# Refining a nanobody against the tryptophan-rich face of a carbohydrate-binding protein

A tryptophan stands at the center of this site, a broad aromatic surface that much of the binder's paratope leans on. It belongs to a carbohydrate-binding protein from a Bacillota bacterium, and the sequence shown may be one domain of it. The binder is a nanobody, a single antibody domain that meets its target mainly through three loops, CDR1, CDR2 and CDR3. Residues are numbered sequentially along each chain as shown, not by an antibody scheme.

Target sequence: MQDVFVDGRIAVKPMPVYQGRRATVKYKGLLAQSGAQKVYMHVGYGQDWKNSTDIPMSYVGGQCWQTDVTIDGTDRLNFCFRDNGGNWDNNWGMNWAVEIL

Starting nanobody: QVQLQESGGGLVQAGGSLRLSCAASGRISSILYMGWFRQAPGKEREFVAAVRWSSGRTYYADSVKGRFTISRDNAKNTVFLQMNSLKPEDTAVYYCAGEKKLTYVSGRSDSAYWGKGTQVTVSS

In silico complex, binder last:
């Protein structure tokens, strides 16, 4: 099964995501390419990033990190990434978002 | 402060090529990555390509892999985007961006420098 990486950095499966369901997120962005030892997915819902949390990701080889996310909100899932040294990848300030159905 | 100046946009027929340039000036030692984004009317700005300034490592969106090449000229502080095999769906305003090292971000930081963009139009 092939992962579909949007812009080569992020894969979300399924797409779109559904409230109450799980989605798998893979990350191959700048933190992964820079050799981060731990990566966390920072998530929040809607324009205000409601119920924000950090989800530890698992290294799955090939400079790729992965986690499952339970979709506990509505509107949009917003996210970016950080390591354990205070470095962030927030997509040049734009972050990432997927629609929740 | 860092200033970014794009050039090289224009009108080109499908299948053609175009080369964009982005010259960086100012306090450029703080920049970790230089890259290109594009935005078509009514669409969100999307990642195209980036290069890590210190190492030359490159990154590409899947939609442009094999067709576009990002490169740099360290002596002139300039980044290039060579665009080959252009398609009408490549039509967009192309923005140069500089990402600086971030030691703290809340997920909403505007931490990048952006150029004003250059139009690329690919006719069928």
């Amino acid at each position: 099964m092939q992962d579909v990486f949007v812009d080569g950095r992020i894969a979300v499966k399924p797409m779109p995501v559904y409230q109450g369901r799980r989605a798998t997120v893979k990350y191959k962005g700048l933190l992964a390419q820079s050799g981060a030892q731990k990566v966390y997915m920072h998530v929040g819902y809607g324009q205000d990033w409601k119920n924000s949390t950090d989800i530890p990701m698992s290294y799955v080889g090939g400079q790729c990190w992965q986690t499952d996310v339970t979709i506990d909100g509505t509107d949009r899932l917003n996210f970016c990434f950080r390591d354990n040294g205070g470095n962030w990848d927030n997509n040049w300030g734009m972050n990432w978002a997927v629609e929740i159905l | 402060q860092v200033q970014l100046q794009e050039s090289g946009g224009g009108l080109v027929q499908a299948g053609g090529s175009l080369r964009l340039s982005c010259a960086a000036s100012g306090r450029i030692s703080s920049i970790l990555y230089m890259g290109w984004f594009r935005q078509a009317p009514g669409k969100e700005r999307e990642f195209v390509a980036a290069v890590r300034w210190s190492s030359g490592r490159t990154y590409y969106a899947d939609s442009v892999k094999g067709r576009f090449t990002i490169s740099r000229d360290n002596a002139k502080n300039t980044v290039f985007l060579q665009m080959n095999s252009l398609k009408p769906e490549d039509t967009a305003v192309y923005y140069c961006a500089g990402e600086k090292k971030l030691t703290y971000v809340s997920g909403r930081s505007d931490s990048a420098y952006w150029g004003k963009g250059t139009q690329v139009t690919v006719s069928s």

Every structure here is a computed model, and every verdict on binding is a prediction drawn from a modelled interface, not a measurement.

The central tryptophan is the target's Trp92. In the starting model it was surrounded by the binder's Tyr33 from CDR1, Ala50 from CDR2, Glu99 and Ala112 from CDR3, and the framework residues Phe37, Phe47 and Trp114. To one side lay the target's Leu30, Gln33 and Ser34, facing CDR1 and CDR2. To the other lay its Trp88 and Asn90, facing CDR3. Each mutant below is compared with the reference, meaning the best design up to that point.

## 1. Tyr59Val + Glu99Gln

This mutant was favored by the calculation and became the new reference. In CDR2, Tyr59 had rested against the target's Leu30 and Gln33; Val59 kept both neighbors and added Arg9 and Gly29. In CDR3, Glu99 had only lain against Trp92. Gln99 stayed there and also hydrogen-bonded to Asn90 and to the backbone of Trp92. Elsewhere, Tyr33 lost its hydrogen bond to Ser34, and Arg45 lost its contact with Met94. A neutral amide may suit this polar stretch better than a negative charge, but the two substitutions arrived together, so neither can be credited alone.

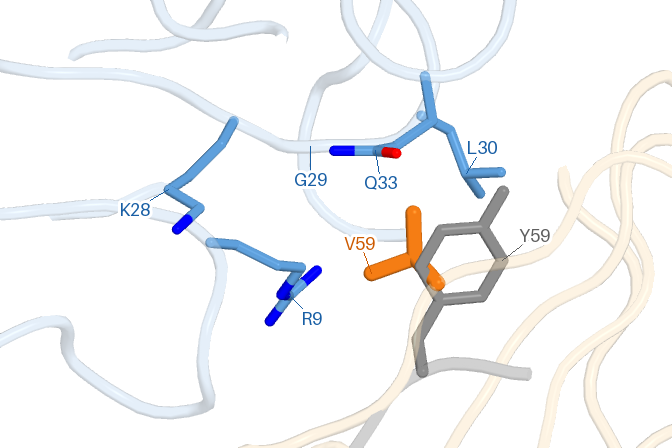
Close-up of Tyr59Val near the target's Arg9, Lys28, Gly29, Leu30 and Gln33, with the old side chain in gray, the new one in orange and the target's residues in blue. In every panel, a dashed line is a polar contact in that particular model; only those that persist from model to model count as bonds in the text.

## 2. Val105Pro

Computed binding stayed about level, so the reference was kept. Val105, in CDR3, had touched the target's Trp88 and Asn90. Pro105 held on to Trp88 but let go of Asn90. Both side chains are small and nonpolar, which may be why the exchange mattered so little.

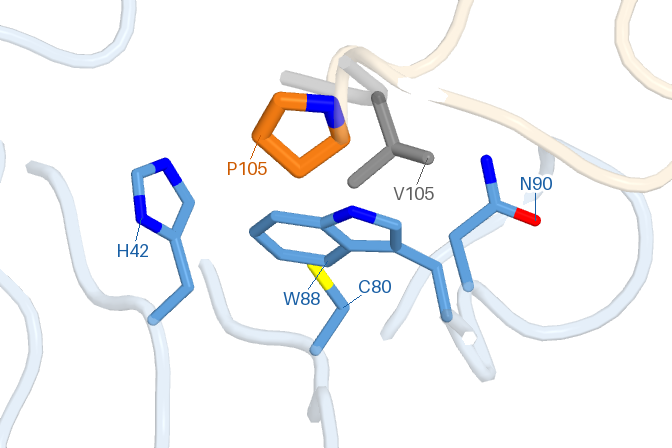
Close-up of Val105Pro, with the target's His42, Cys80, Trp88 and Asn90.

## 3. Gln99Asn

The model rated this mutant less likely to bind, and the reference stood. Gln99 had hydrogen-bonded to the target's Asn90 and to the backbone of Trp92 while lying against the Trp92 side chain. Asn99 kept only that last contact. Asparagine carries the same amide on a shorter side chain, so the likely explanation is that it no longer reached its partners.

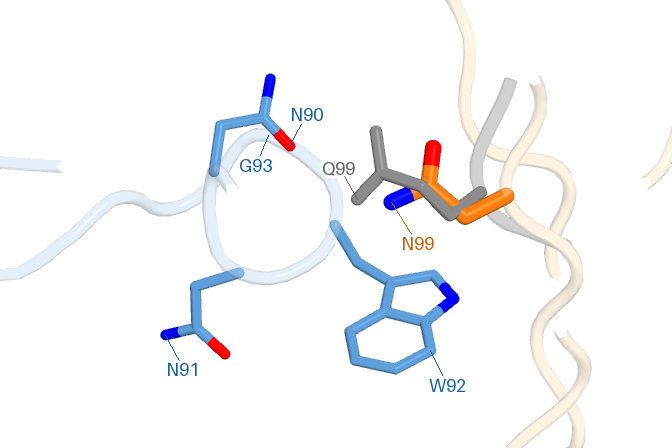
Close-up of Gln99Asn, with the target's Asn90, Asn91, Trp92 and Gly93.

## 4. Arg57Ser

The substitution was computed to be favorable, and the mutant carrying it became the reference. Arg57, in CDR2, had used its long charged side chain to hydrogen-bond to the backbone of the target's Gln33. Ser57 made the same kind of bond and also settled against Ser34. Nearby in the binder, Tyr33 gained a contact with Asp89. A small polar side chain seems to suit these uncharged neighbors, with no evident need for a positive charge.

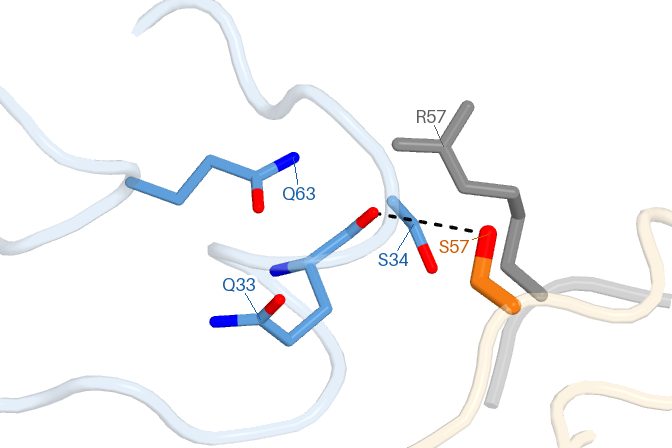
Close-up of Arg57Ser, with the target's Gln33, Ser34 and Gln63.

## 5. Arg108Gln

The calculation was indifferent to this substitution, and the reference did not change. Arg108, in CDR3, had made no lasting contact with the target, and Gln108 did little more than graze Asn90 and Gly93. The hydrogen bond from Ser57 to the backbone of Gln33 was missing from this model. With so little contact before or after, a small effect is unsurprising.

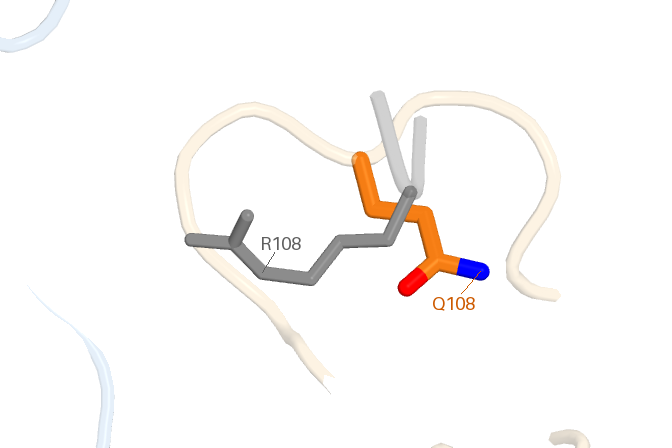
Close-up of Arg108Gln, with the old binder laid onto the new pose and no target residue close enough to be drawn.

## 6. Leu32Asn

This mutant was disfavored by the calculation, leaving the reference in place. Leu32, in CDR1, had sat at the margin of the interface, lightly touching the target's Asn87 and Trp88. Asn32 touched only Asn87, and Tyr33 next door lost its contact with Asp89. Replacing a greasy side chain with a polar one beside a tryptophan may carry a cost, though contacts this light explain the result only in part.

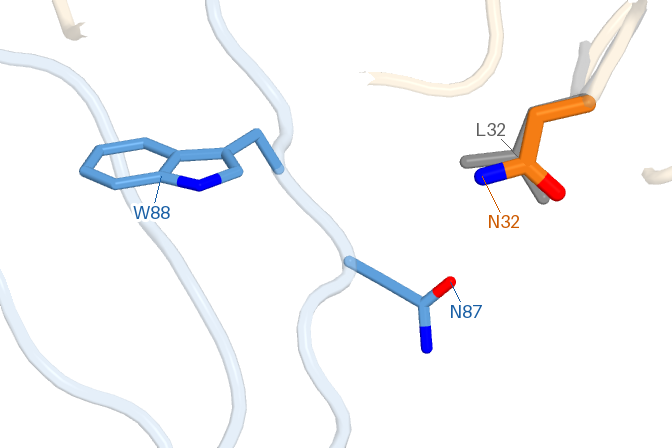
Close-up of Leu32Asn, with the target's Asn87 and Trp88.

## 7. Arg108Met

Predicted to be tolerated, this substitution neither helped nor hurt appreciably, and the reference was retained. Position 108 still contributed almost nothing: where Arg108 had no dependable partner, Met108 only skimmed the target's Gly93. Charged, polar and nonpolar side chains have now scored alike here, which fits a position at the edge of the interface.

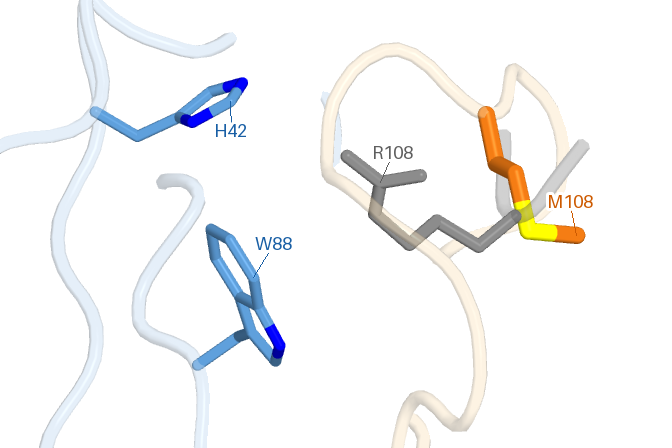
Close-up of Arg108Met, with the target's His42 and Trp88.

## 8. Tyr104Val

By the model, this mutant was about as likely to bind as the reference, which therefore stayed. Tyr104, in CDR3, had made only slight contact with the target's Trp88, and Val104 made none that lasted. The tyrosine appears to have been contributing little.

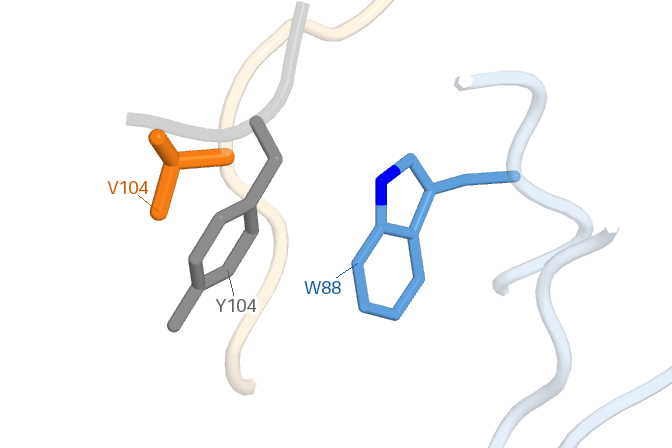
Close-up of Tyr104Val, with the target's Trp88.

## 9. Tyr104Trp

Computed binding was essentially unchanged, and the reference carried on. Trp104 met the target's Trp88 as lightly as Tyr104 had. A larger aromatic ring does not help if it gains no new surface, and here it gained none.

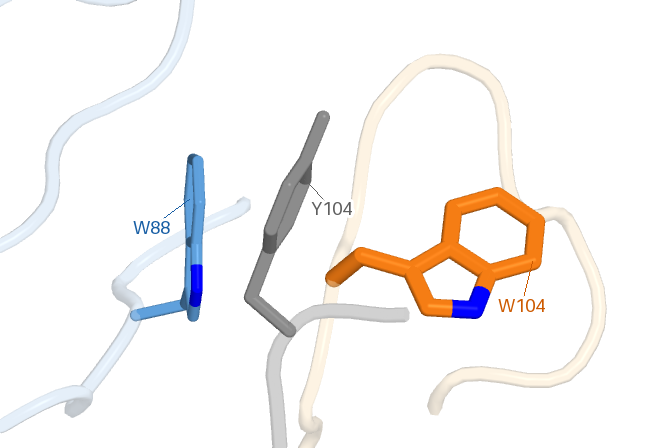
Close-up of Tyr104Trp, with the target's Trp88.

## 10. Tyr33Trp

This substitution was computed to be unfavorable, so the reference was kept. Tyr33, in CDR1, had lain against the target's Leu30, Asp89 and Trp92; Trp33 kept only Leu30. Several CDR2 contacts went as well: Ala50 with Leu30, Arg52 with Ser34, and the hydrogen bond from Ser57 to the backbone of Gln33. A new hydrogen bond from Ser111 to the backbone of Gly93 did not make up for them. The bulkier side chain was probably too large for this spot.

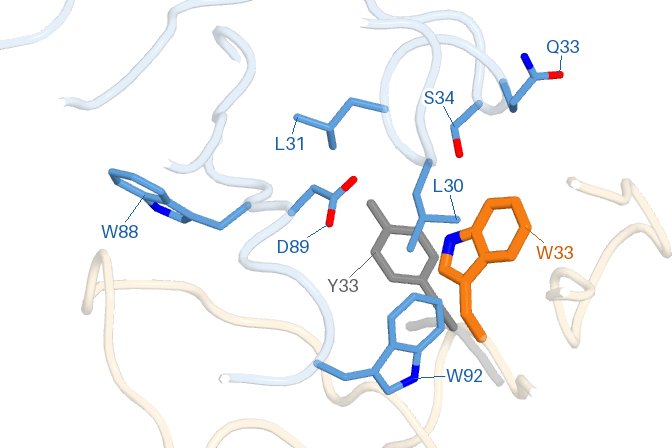
Close-up of Tyr33Trp, with the target's Leu30, Leu31, Gln33, Ser34, Trp88, Asp89 and Trp92.

## 11. Leu102Ile

No real change was predicted, and the reference remained. Leu102, in CDR3, and its replacement Ile102 both rested on the target's Trp88, as two side chains of equal size and similar greasiness might. Contacts shifted elsewhere: Tyr33 gained a hydrogen bond to the backbone of Trp88 but left Asp89, while the hydrogen bonds from Arg52 to Ser34 and from Gln99 to Asn90 disappeared. These changes had no clear net effect.

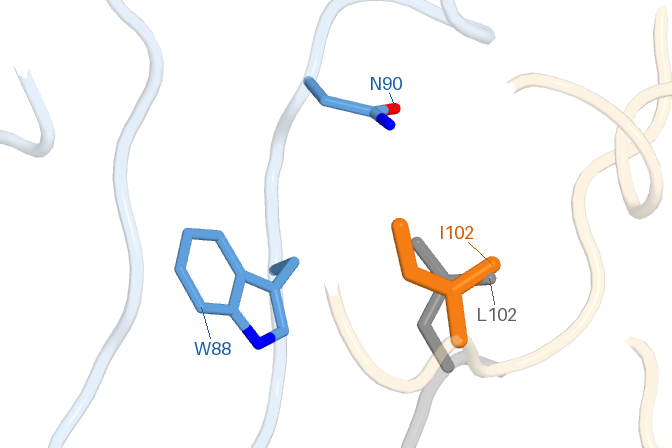
Close-up of Leu102Ile, with the target's Trp88 and Asn90.

## 12. Tyr33Phe

Computed binding went up by a large margin, and this mutant became the reference. Phe33 kept the contacts of Tyr33 with the target's Leu30, Asp89 and Trp92 and added Leu31. In CDR3, Gln99 exchanged its hydrogen bond to the Asn90 side chain for bonds to the backbones of Asn90 and Asn91, while Ala50 lost its contact with Leu30. The two side chains differ only by a hydroxyl group, which had no hydrogen bond to the target in the reference. Removing it probably spared a polar group from being buried without a partner.

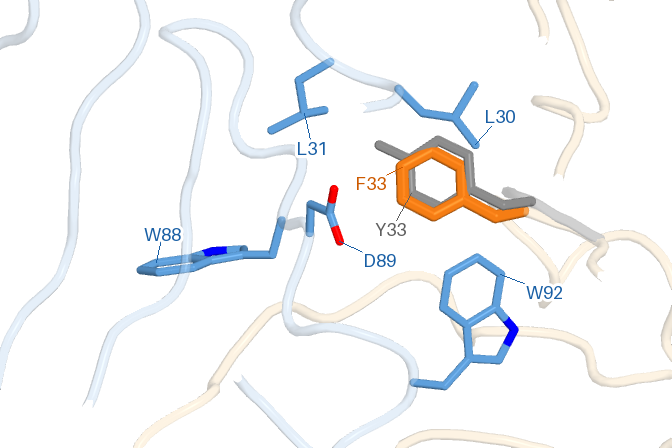
Close-up of Tyr33Phe, with the target's Leu30, Leu31, Trp88, Asp89 and Trp92.

## 13. Phe33Ile

This substitution was predicted to be severely damaging, and the reference held. Ile33 still met the target's Leu30 and Trp92 but lost Leu31 and Asp89. Also gone were the hydrogen bonds from Ser57 to the backbone of Gln33 and from Gln99 to the backbones of Asn90 and Asn91. Isoleucine is greasy but not aromatic, so a flat ring seems to matter here beyond simple hydrophobicity.

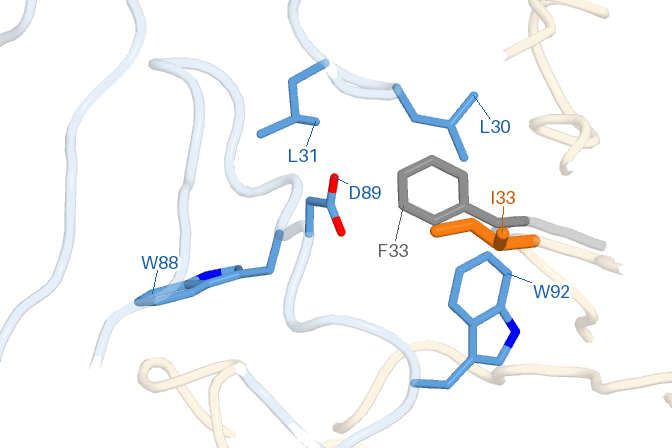
Close-up of Phe33Ile, with the target's Leu30, Leu31, Trp88, Asp89 and Trp92.

## 14. Val51Phe

The mutant came out level with the reference, which was not replaced. Val51, in CDR2, had only a marginal contact with the target's Leu30, and Phe51 did no better despite its size. Val105 regained a contact with Asn90, with no visible benefit. The added ring found little to hold.

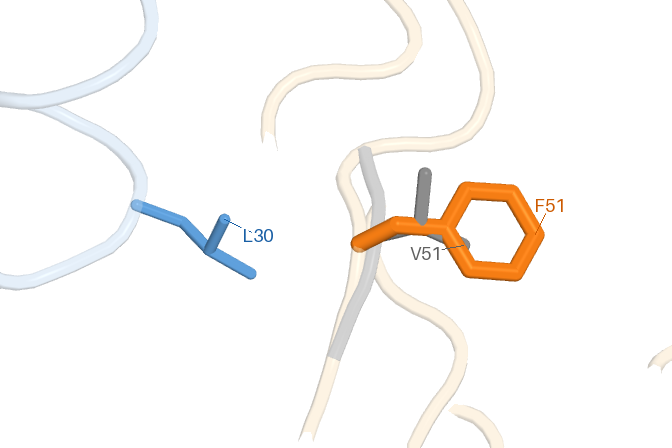
Close-up of Val51Phe, with the target's Leu30.

## 15. Phe33Gly

By the model, this mutant was less likely to bind, and the reference stayed. Gly33 has no side chain to offer, and only traces of contact with the target's Leu30 and Trp92 remained. Val59 lost Leu30, and Gln99 lost its hydrogen bonds to the backbones of Trp88 and Asn90. There were gains too: Leu32 reached Asn87, Arg52 reached Leu30, and Gln99 bonded to the Asn90 side chain. Losing the aromatic ring is the likely cause, though the contacts do not explain why glycine fared less badly than isoleucine.

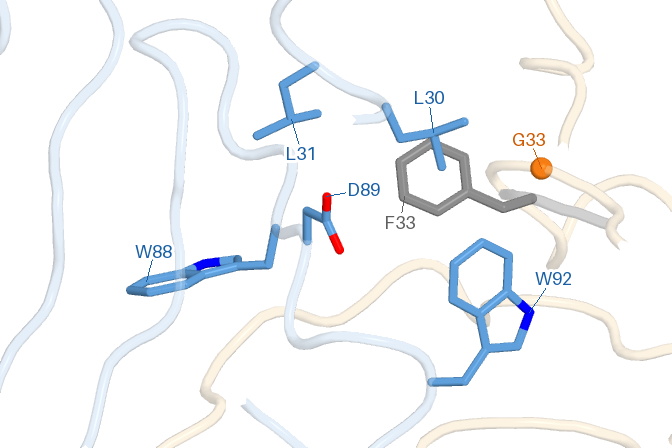
Close-up of Phe33Gly, with the target's Leu30, Leu31, Trp88, Asp89 and Trp92.

## 16. Thr58Ile

The calculation saw little difference, and the reference was unchanged. Thr58, in CDR2, had skirted the target's Leu30 and Gln33, and Ile58 did the same. Extra greasy surface brought no firmer contact.

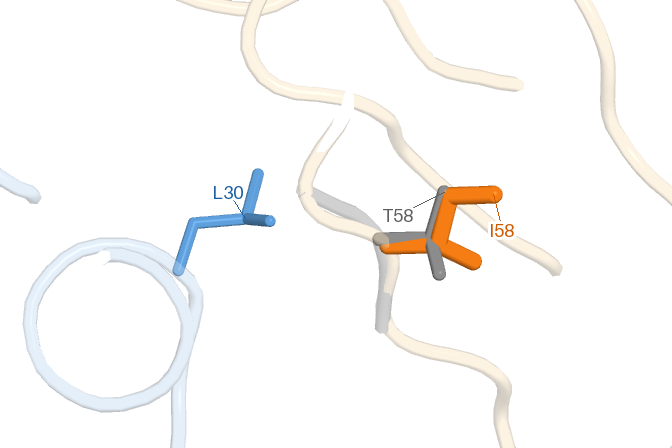
Close-up of Thr58Ile, with the target's Leu30.

## 17. Met34Leu + Val59Ile

Together these substitutions were predicted to be tolerated, with no gain to displace the reference. Met34, in CDR1, had made slight contact with the target's Trp92, and Leu34 made none that lasted. In CDR2, Ile59 kept Val59's contacts with Arg9 and Leu30 and added Gln33. Both changes swap one nonpolar side chain for another, which may account for the flat result, but a small gain from one could be hiding a small loss from the other.

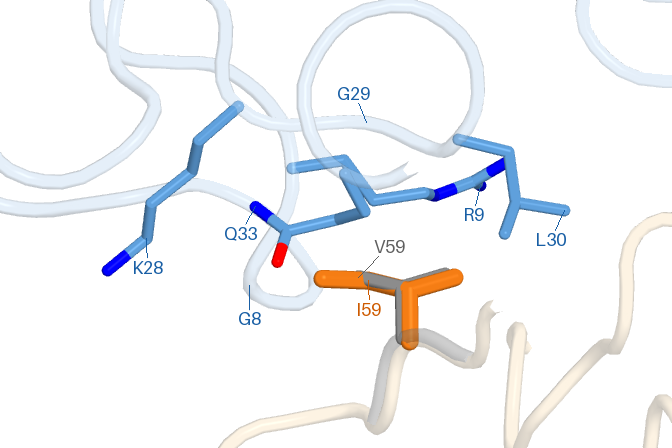
Close-up of Val59Ile, with the target's Gly8, Arg9, Lys28, Gly29, Leu30 and Gln33.

## 18. Ala97Pro

Computed binding neither rose nor fell noticeably, so the reference stood. Ala97, at the start of CDR3, had lain against the target's Trp92 and formed a hydrogen bond to it through its own backbone. Pro97 preserved both contacts. Ala50 regained Leu30, while Gln99 lost its bond to the backbone of Asn91. Keeping the main contacts probably kept the prediction steady.

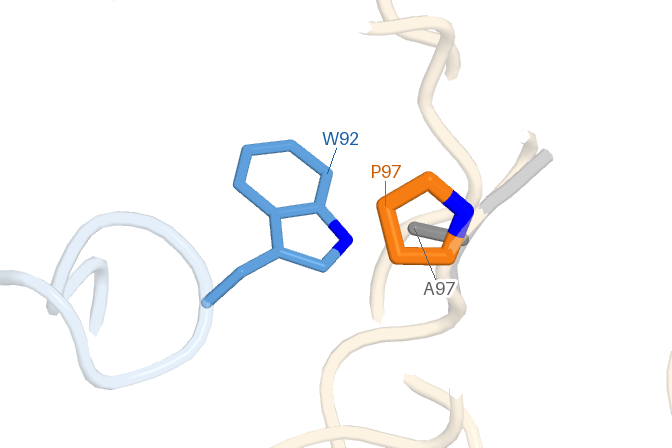
Close-up of Ala97Pro, with the target's Trp92.

## The best design

The best design overall was the Tyr33Phe mutant, which also carried Tyr59Val, Glu99Gln and Arg57Ser. It was strongly favored over the starting nanobody, and its interface was modelled with confidence.

Final nanobody: QVQLQESGGGLVQAGGSLRLSCAASGRISSILFMGWFRQAPGKEREFVAAVRWSSGSTVYADSVKGRFTISRDNAKNTVFLQMNSLKPEDTAVYYCAGQKKLTYVSGRSDSAYWGKGTQVTVSS

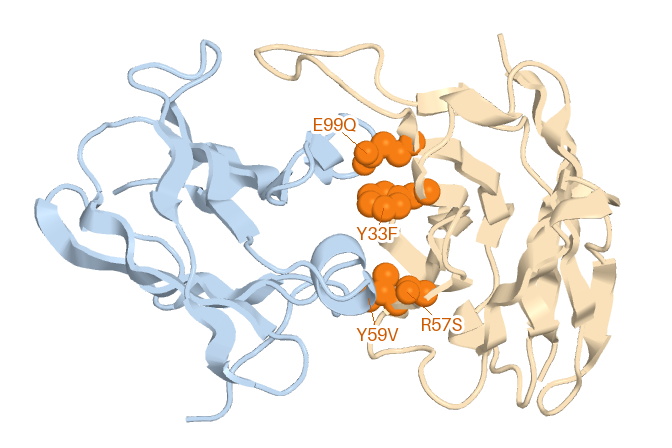
The whole final complex, with the target in pale blue, the binder in pale orange, and the side chains that differ from the start as orange spheres.

## What this target wants from a binder

The predictions favor a flat aromatic side chain at position 33, set against the target's Leu30, Leu31, Asp89 and Trp92. Phenylalanine was the best of those tried. Tyrosine was clearly weaker, and tryptophan, isoleucine and glycine each fell below the reference they were tested against. What to avoid there is an unpartnered hydroxyl, excess bulk, or the loss of the ring.

At position 99, they favor a neutral amide long enough to hydrogen-bond along the target's Trp88 to Trp92 stretch. Asparagine was too short. The advantage of glutamine over glutamate is less certain, because that change came with another.

At position 57, a small polar serine is preferred to arginine beside Gln33 and Ser34. At position 59, a compact greasy residue is suitable near Arg9 and Leu30: valine arrived in a favorable pair, and isoleucine was tolerated in another, so neither was judged alone. Leucine is worth keeping at position 32, where asparagine was disfavored.

Around Trp92, the final model also relies on Phe37, Phe47, Ala50, Ala97 and Ala112. Of these only Ala97 was varied, and proline was tolerated there. Trp88 takes nonpolar contacts from positions 102 and 105, where leucine or isoleucine, and valine or proline, performed alike.

Positions 51, 58, 104 and 108 lie at the margin, and none of the changes tried there moved the prediction much. One untested concern remains: the binder's Lys65 sits close to the target's Lys28, and two like charges side by side are generally best avoided.